Side-chain requirements of a minibinder against a Rhodobacterales acetolactate synthase

The target was a protein annotated as an acetolactate synthase from Rhodobacterales, possibly a single domain of it. The site comprised several strands, their neighbouring loops, one helix and the C-terminus, and displayed both aromatic and charged side chains. All structures and binding effects described here were predicted by computation, and none was measured.

Target sequence: MTHRRIGVFVALWGALACATTATGQEEALAVPSGLDLRLQEVRLEDGIFGQPRAARFRFVAPAIGEGASFADVEADFAYLCENLALPWLAERGENVPRVVISYAARDIEFGAIDPEIVQFFDAFRVENGTCIWENF

Starting sequence of the 82-residue minibinder: MSEEEKKEIARELGNRILEELLEKGIITEEELKEGQKELEEKLKKGEPFSKDLQDKIKQAVNSGLFQDLFITYNAIIAELKQ

Backbone model:
């Protein structure tokens, strides 16, 4: 009985296609201000004072600590609501009637008060897949 | 809810906004008194806070309490304008 063992391994290349790195964060989103951003957290919370449920997208934008005004970044909030927040919520099957977008110059715990950390926010109603500015 | 009930709620929320600004050091006690006078004048007209005060309010943004307090106040003010 003569048998040569031939070890032939066929590598399944299909798994390598699944190993491609996803860069699906806000990778290509350039906000109108041109600032660098990092998403610190998203909070999905029941509203207070009769407000409906909201998704709060909390960003760190270090450059606002260097003298930016609200006017310098004002257009960023609607852009982030439409192009980041709504897609983020849709991907997770979340349907909330309100989006709040905030910037802080550094990481800060939600609810903490630090007058030395520059912060801005804006808020939107979500209607028919669009962000409607709350006019304040 | 009646218009008088809305106005009373808006007064309470507006005063709470002004107190938070004082606690955060964004306004002085003198500015608080001026803000309380503005609140009464604006409530009579169904108008939001002045631009200057609104800009200060936006600096005080890091809690859901304050964010929703301000959003709710402005929503009630918009209803009173009718």
């Amino acid at each position: 009985m003569t048998h040569r063992r031939i070890g032939v391994f066929v590598a399944l290349w299909g798994a390598l296609a699944c190993a491609t790195t996803a860069t699906g964060q806000e990778e290509a989103l350039a906000v109108p201000s041109g600032l660098d951003l990092r998403l610190q957290e998203v909070r999905l919370e029941d509203g207070i004072f009769g407000q409906p449920r909201a998704a709060r997208f909390r960003f760190v934008a270090p450059a606002i600590g260097e003298g930016a005004s609200f006017a310098d970044v004002e257009a960023d909030f609607a852009y982030l609501c439409e192009n980041l927040a709504l897609p983020w919520l849709a991907e997770r099957g979340e349907n909330v009637p309100r989006v709040v977008i905030s910037y802080a110059a550094r990481d800060i715990e939600f609810g903490a008060i630090d007058p030395e950390i520059v912060q801005f926010f804006d808020a939107f109603r979500v209607e028919n897949g669009t962000c409607i500015w709350e006019n304040f | 809810m009646s218009e008088e009930e809305k106005k009373e709620i808006a007064r309470e929320l507006g005063n709470r906004i002004l107190e938070e600004l004082l606690e955060k050091g964004i306004i002085t006690e003198e500015e608080l008194k001026e803000g309380q006078k503005e609140l009464e004048e604006k409530l009579k007209k169904g108008e939001p806070f002045s631009k200057d005060l609104q800009d200060k309010i936006k600096q005080a943004v890091n809690s859901g309490l304050f964010q929703d307090l301000f959003i709710t106040y402005n929503a009630i003010i918009a209803e009173l304008k009718q």

In the starting model, the binder's fourth helix lay across target Ile48, Phe49, Gln51, Arg56, Phe121 and Phe136. The first helix reached target Phe49, and the third reached target Phe70 and Phe136. Substitutions were always made in the binder, and each mutant was compared with the reference, the best design up to that point. The reference changed only where stated.

Assuming the binder acquired serine 63 to alanine and leucine 69 to glycine, the complex was predicted to be far less stable. Ser63 had only grazed target Phe110 and Gly111, whereas Leu69 had rested against target Phe49. The mutant could not be placed reliably. Glycine removes a hydrophobic side chain and tends to destabilise helices, a plausible cause, although the two effects were not separated.

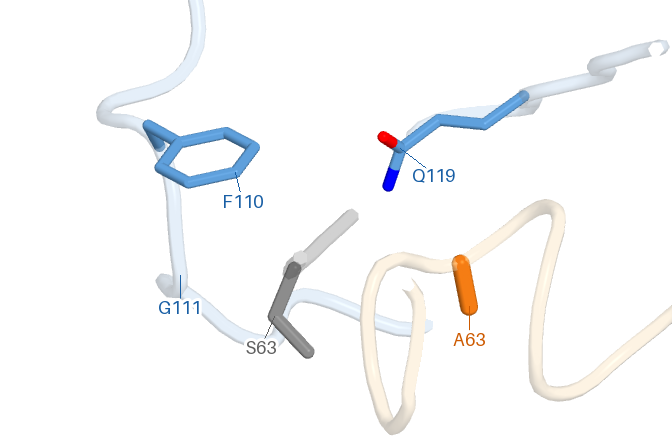
Serine 63 to alanine, overlaid on the reference pose near target Phe110, Gly111 and Gln119, with the old side chain gray, the new one orange and target residues blue. The close-ups each come from a single predicted structure, whose polar contacts are dashed; the description keeps to bonds found in a majority of the models.

Were the binder to take on lysine 58 to serine and leucine 69 to isoleucine, the expected result was a large loss of binding. No dependable pose emerged. Lys58 had lain against target Phe70 and Phe136 and hydrogen-bonded to the latter's backbone, a reach that serine lacks. Isoleucine may also have fitted target Phe49 less well than leucine.

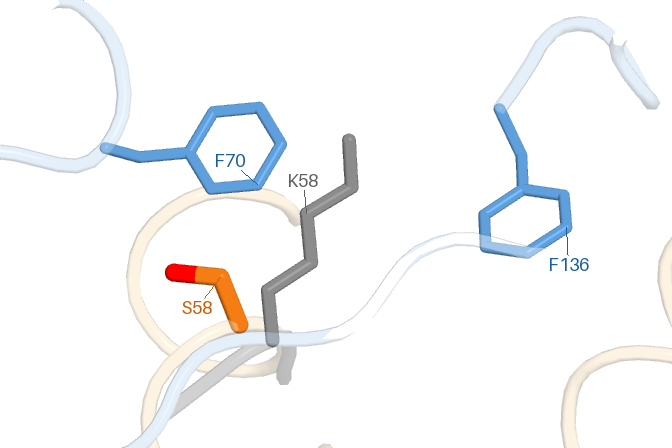
Lysine 58 to serine, overlaid on the reference pose beside target Phe70 and Phe136.

In terms of predicted binding, asparagine 62 to threonine with glycine 64 to leucine made the binder inferior to the reference. Loop residue Asn62 had formed hydrogen bonds with target Arg58 and the backbone of Glu109, Gly111 and Ala112, while Gly64 had skirted target Ile48, Arg56 and Phe110. The mutant's placement was uncertain, so lost polar bonds and crowding by leucine both remained possible explanations.

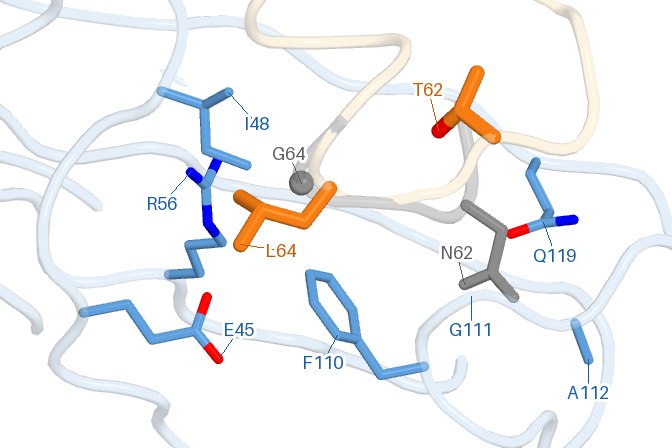
Asparagine 62 to threonine and glycine 64 to leucine, overlaid on the reference pose near target Arg56, Phe110, Gly111 and Ala112.

Incorporating aspartate 68 to threonine boosted predicted affinity greatly, and this mutant became the reference. Asp68, in the fourth helix, had formed a salt bridge with target Arg56, bonded to the backbone of Ile48, and touched Ile48 and Gln51. Thr68 kept the Ile48 contact and hydrogen-bonded to Arg56, while binder Thr72 settled against target Gln51. A neutral side chain bearing both a methyl and a hydroxyl probably suited this partly hydrophobic spot better than a carboxylate, which is costly to strip of water.

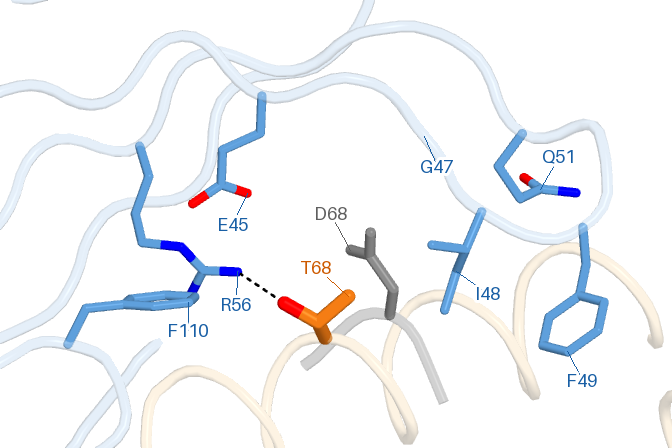
Aspartate 68 to threonine among target Ile48, Phe49, Gln51 and Arg56.

With isoleucine 9 to glutamine and asparagine 62 to lysine, the modelled complex was much less stable. Gln9, in the first helix, still met target Phe49. Lys62 preserved the backbone hydrogen bond to target Gln119 that Asn62 made in the new reference, and added contact with Pro115. Binder Thr72 no longer leaned on target Gln51, but these modest changes did not readily explain so large a decline.

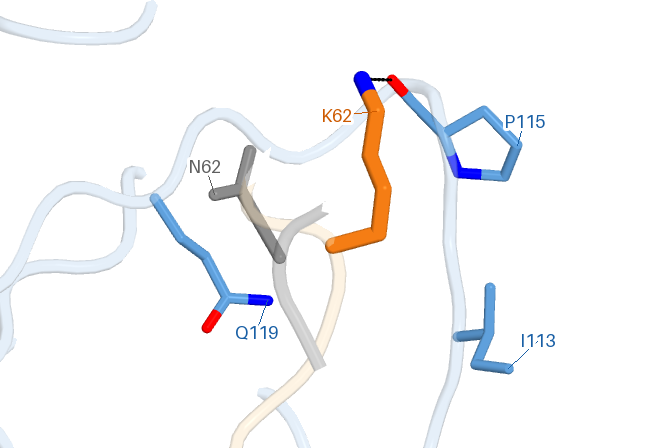
Asparagine 62 to lysine near target Ile113, Pro115 and Gln119.

Were the binder to adopt glutamine 59 to valine and glutamine 67 to isoleucine, a severe loss of binding was expected. Val59 gained contact with target Phe70 and Phe120, where Gln59 had had no steady partner. Ile67 touched target Arg56 and Phe121 but could not reproduce the hydrogen bonds of Gln67 to Arg56 and Gln119. Binder Leu13 also left target Phe49, and Thr72 eased away from Gln51. The added hydrophobic contact apparently failed to offset these losses.

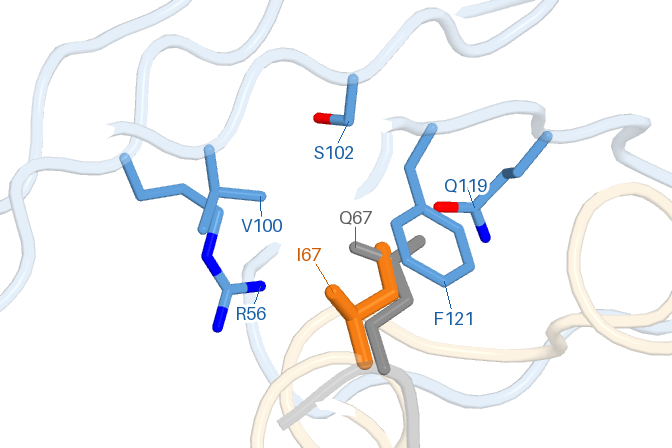
Glutamine 67 to isoleucine beside target Arg56, Gln119 and Phe121.

As a predicted partner for the target, the mutant carrying leucine 32 to alanine and isoleucine 71 to glycine was far inferior to the reference. It had no trustworthy pose. Leu32, in the second helix, had made no lasting target contact, whereas Ile71 had nestled among target Arg98, Val100, Phe121, Ala123 and Phe136. Emptying that pocket seemed the likelier cause, though alanine might also have weakened the binder's fold.

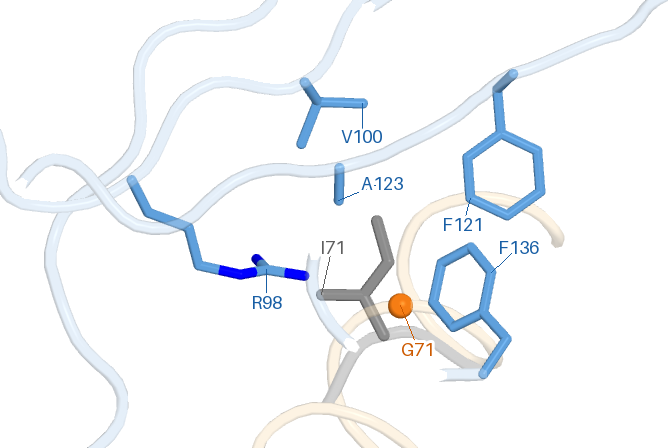
Isoleucine 71 to glycine among target Arg98, Val100, Phe121, Ala123 and Phe136.

Introducing isoleucine 9 to glutamine alone reduced predicted affinity. Both side chains lay against target Phe49, so the contacts offered no clear explanation. A polar amide may have been a poorer neighbour for the ring in this background.

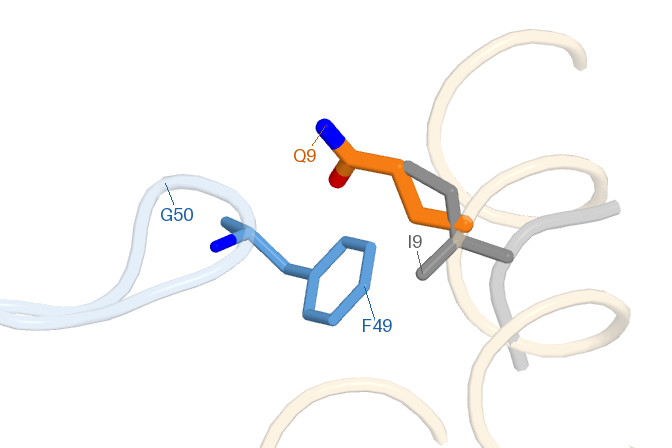
Isoleucine 9 to glutamine near target Phe49 and Gly50.

Assuming the binder acquired lysine 6 to arginine and lysine 56 to arginine, the complex was computed to be more stable, and both substitutions entered the reference. These positions, in the first and third helices, had no steady target contact before or after, and their charge was conserved. The interface therefore did not account for the gain, nor could either substitution be credited alone.

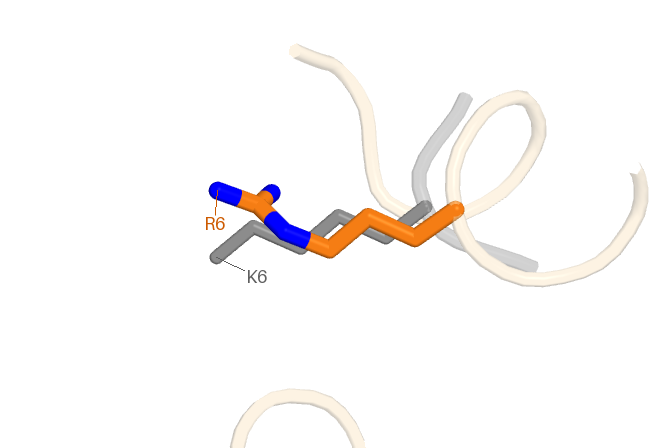
Lysine 6 to arginine, with no target residue close enough to be drawn.

Were this new reference to take on isoleucine 9 to glutamine, the predicted result was a large loss of binding. Contact with target Phe49 again persisted, leaving unexplained why the penalty was greater than before.

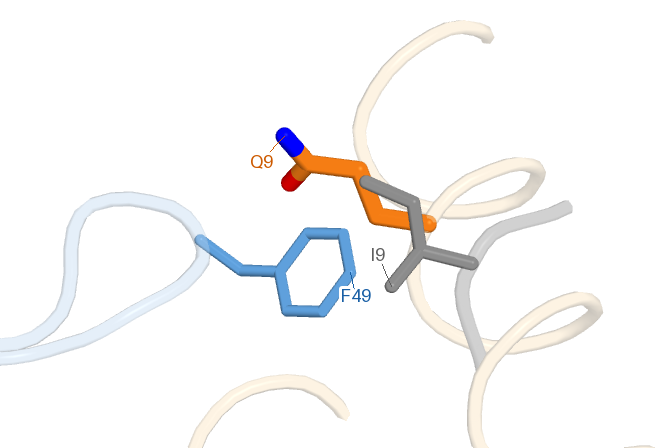
Isoleucine 9 to glutamine beside target Phe49.

In terms of modelled binding, phenylalanine 70 to leucine with isoleucine 71 to lysine left the binder far below the reference. The mutant could not be positioned with confidence. Binder Phe70 had lain against target Phe121 and Phe136, next to the pocket holding Ile71. Leucine offered less surface to those rings, and lysine would have brought a positive charge into a largely nonpolar pocket edged by target Arg98. Either might have been damaging.

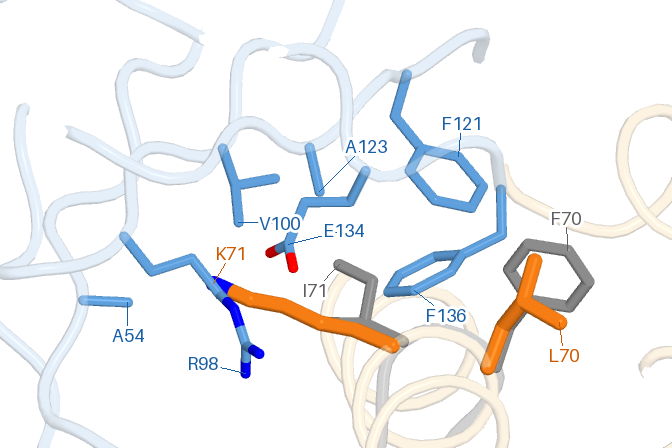
Phenylalanine 70 to leucine and isoleucine 71 to lysine, overlaid on the reference pose near target Arg98, Val100, Phe121 and Phe136.

Incorporating phenylalanine 70 to glutamate and threonine 72 to valine sharply reduced predicted affinity. Again, no reliable pose was obtained. Glutamate replaced the ring facing target Phe121 and Phe136 with a charge, while valine removed the hydroxyl from a residue that had touched target Ile48, Phe49 and Gln51. The former was chemically more drastic, but their contributions were unresolved.

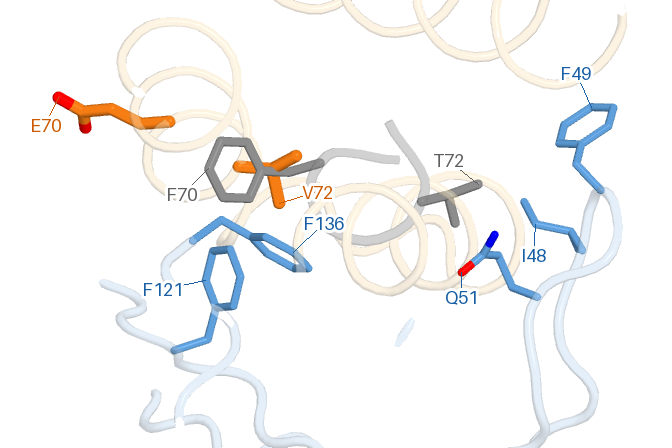
Phenylalanine 70 to glutamate and threonine 72 to valine, overlaid on the reference pose near target Phe49, Gln51, Phe121 and Phe136.

Given isoleucine 71 to leucine alone, the complex was expected to be far less stable. Leu71 still touched target Val100, Phe121, Ala123 and Phe136, but no longer reached Arg98. Because the two side chains are isomers, the result suggested that the pocket selected for the β-branched shape of isoleucine as well as its hydrophobicity.

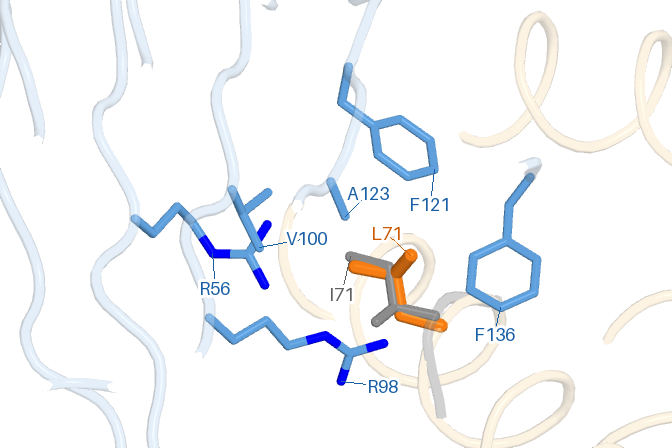
Isoleucine 71 to leucine among target Arg98, Val100, Phe121, Ala123 and Phe136.

Were the binder to carry glutamine 67 to leucine and asparagine 74 to glutamine, a large loss of binding was predicted. The mutant's pose was unresolved. Leucine, like isoleucine earlier, could not supply the hydrogen bonds to target Arg56 and Gln119, which was consistent with a need for a polar group there. Lengthening Asn74, which had touched target Phe136, may also have contributed.

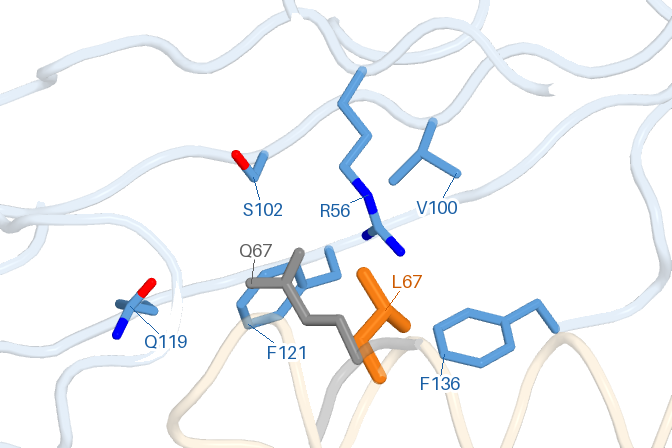
Glutamine 67 to leucine near target Arg56, Gln119 and Phe121.

In terms of binding the target, glycine 64 to glutamate presumably left the binder on par with the reference, and it was not retained. Gly64 had made a backbone hydrogen bond with target Phe110. Glu64 instead touched target Arg56 and Phe110, formed a salt bridge with Arg58 and bonded to the backbone of Gly111. Meanwhile, binder Leu65 lost contact with target Phe110 and Gly111, so gains and losses appeared to cancel.

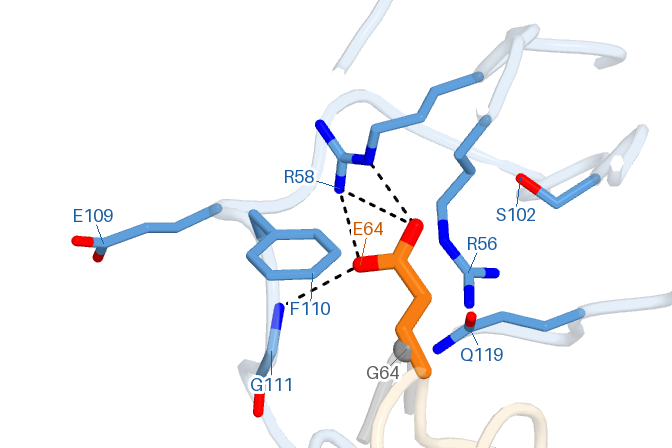
Glycine 64 to glutamate among target Arg56, Arg58, Phe110 and Gly111.

Incorporating isoleucine 9 to glutamine with phenylalanine 66 to leucine raised predicted affinity, and both passed into the reference. Gln9 remained against target Phe49, and position 66 had no steady target contact in either form. Elsewhere, binder Arg6 gained a hydrogen bond to the backbone of target Phe49, and binder Lys24 met target Ile113. Since Gln9 alone had been unfavourable in the same background, Leu66 evidently made the difference, perhaps by altering how the binder's helices sat together. It was not tested without Gln9.

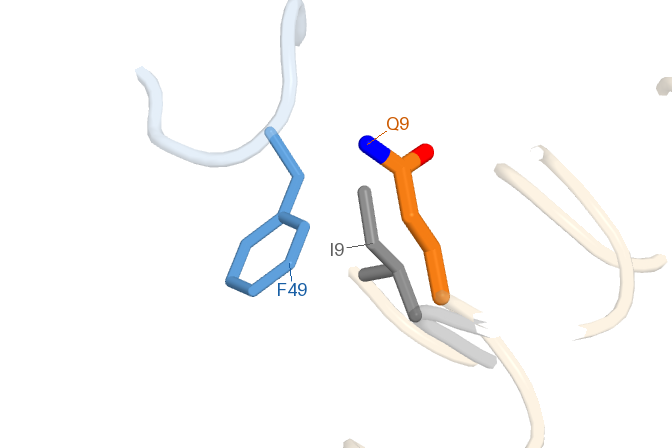
Isoleucine 9 to glutamine next to target Phe49.

Assuming the binder acquired phenylalanine 70 to leucine alone, the modelled complex was much less stable. Leu70 kept contact with target Phe136 but lost Phe121. The broad aromatic ring was probably needed to span both.

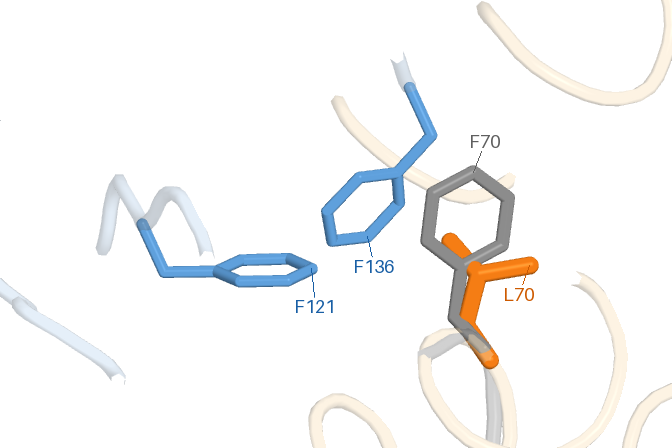
Phenylalanine 70 to leucine beside target Phe121 and Phe136.

Were the binder to take on glycine 46 to leucine, the expected result was a large loss of binding. The mutant could not be placed reliably, although Gly46 had had no steady target contact. This loop of the binder may have required a backbone conformation that glycine adopts easily and leucine does not.

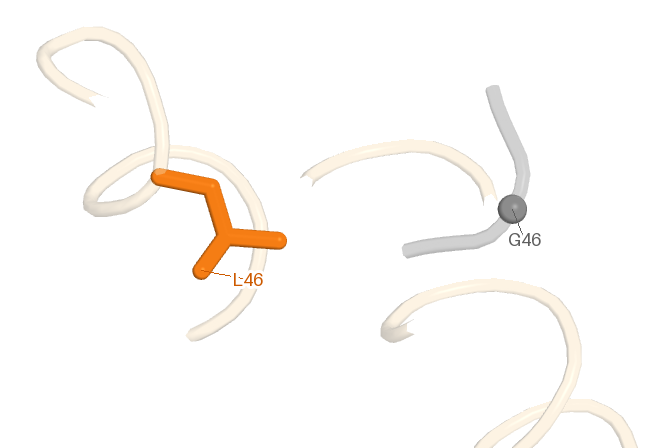
Glycine 46 to leucine, overlaid on the reference pose, with no target residue close enough to be drawn.

The best design overall combined lysine 6 to arginine, isoleucine 9 to glutamine, lysine 56 to arginine, phenylalanine 66 to leucine and aspartate 68 to threonine. It was predicted to bind far better than the starting design, and its interface was modelled with confidence.

Final sequence: MSEEERKEQARELGNRILEELLEKGIITEEELKEGQKELEEKLKKGEPFSKDLQDRIKQAVNSGLLQTLFITYNAIIAELKQ

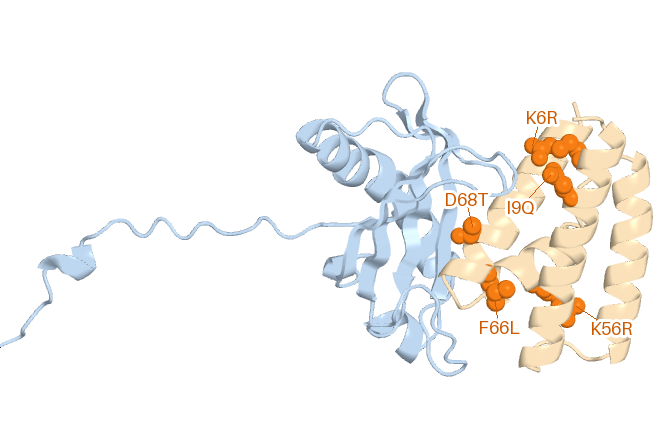
The whole final complex, with the target pale blue, the binder pale orange and side chains that differ from the start as orange spheres.

Taken together, the predictions favoured an interface carried by the binder's fourth helix. Single substitutions gave the clearest evidence, supporting an aromatic ring at position 70 across target Phe121 and Phe136, isoleucine at 71 in the pocket beside target Arg98 and Val100, and neutral threonine at 68 against target Ile48 and Arg56. Paired substitutions suggested, less firmly, keeping Gln67 for hydrogen bonds to target Arg56 and Gln119, the long Lys58 against target Phe70 and Phe136, and Asn62, Leu69 and Thr72. Position 9, facing target Phe49, favoured isoleucine over glutamine when changed alone, and glutamine was accepted only alongside Leu66.

The predictions argued against leucine at binder positions 70 and 71 despite its hydrophobicity, against bulk at Gly46 and, more tentatively, against charges in the hydrophobic patch or nonpolar replacements for Gln67. Salt bridges at positions 64 and 68 brought no net advantage. What this target appeared to reward was closely fitted hydrophobic side chains bordered by neutral hydrogen-bonding groups.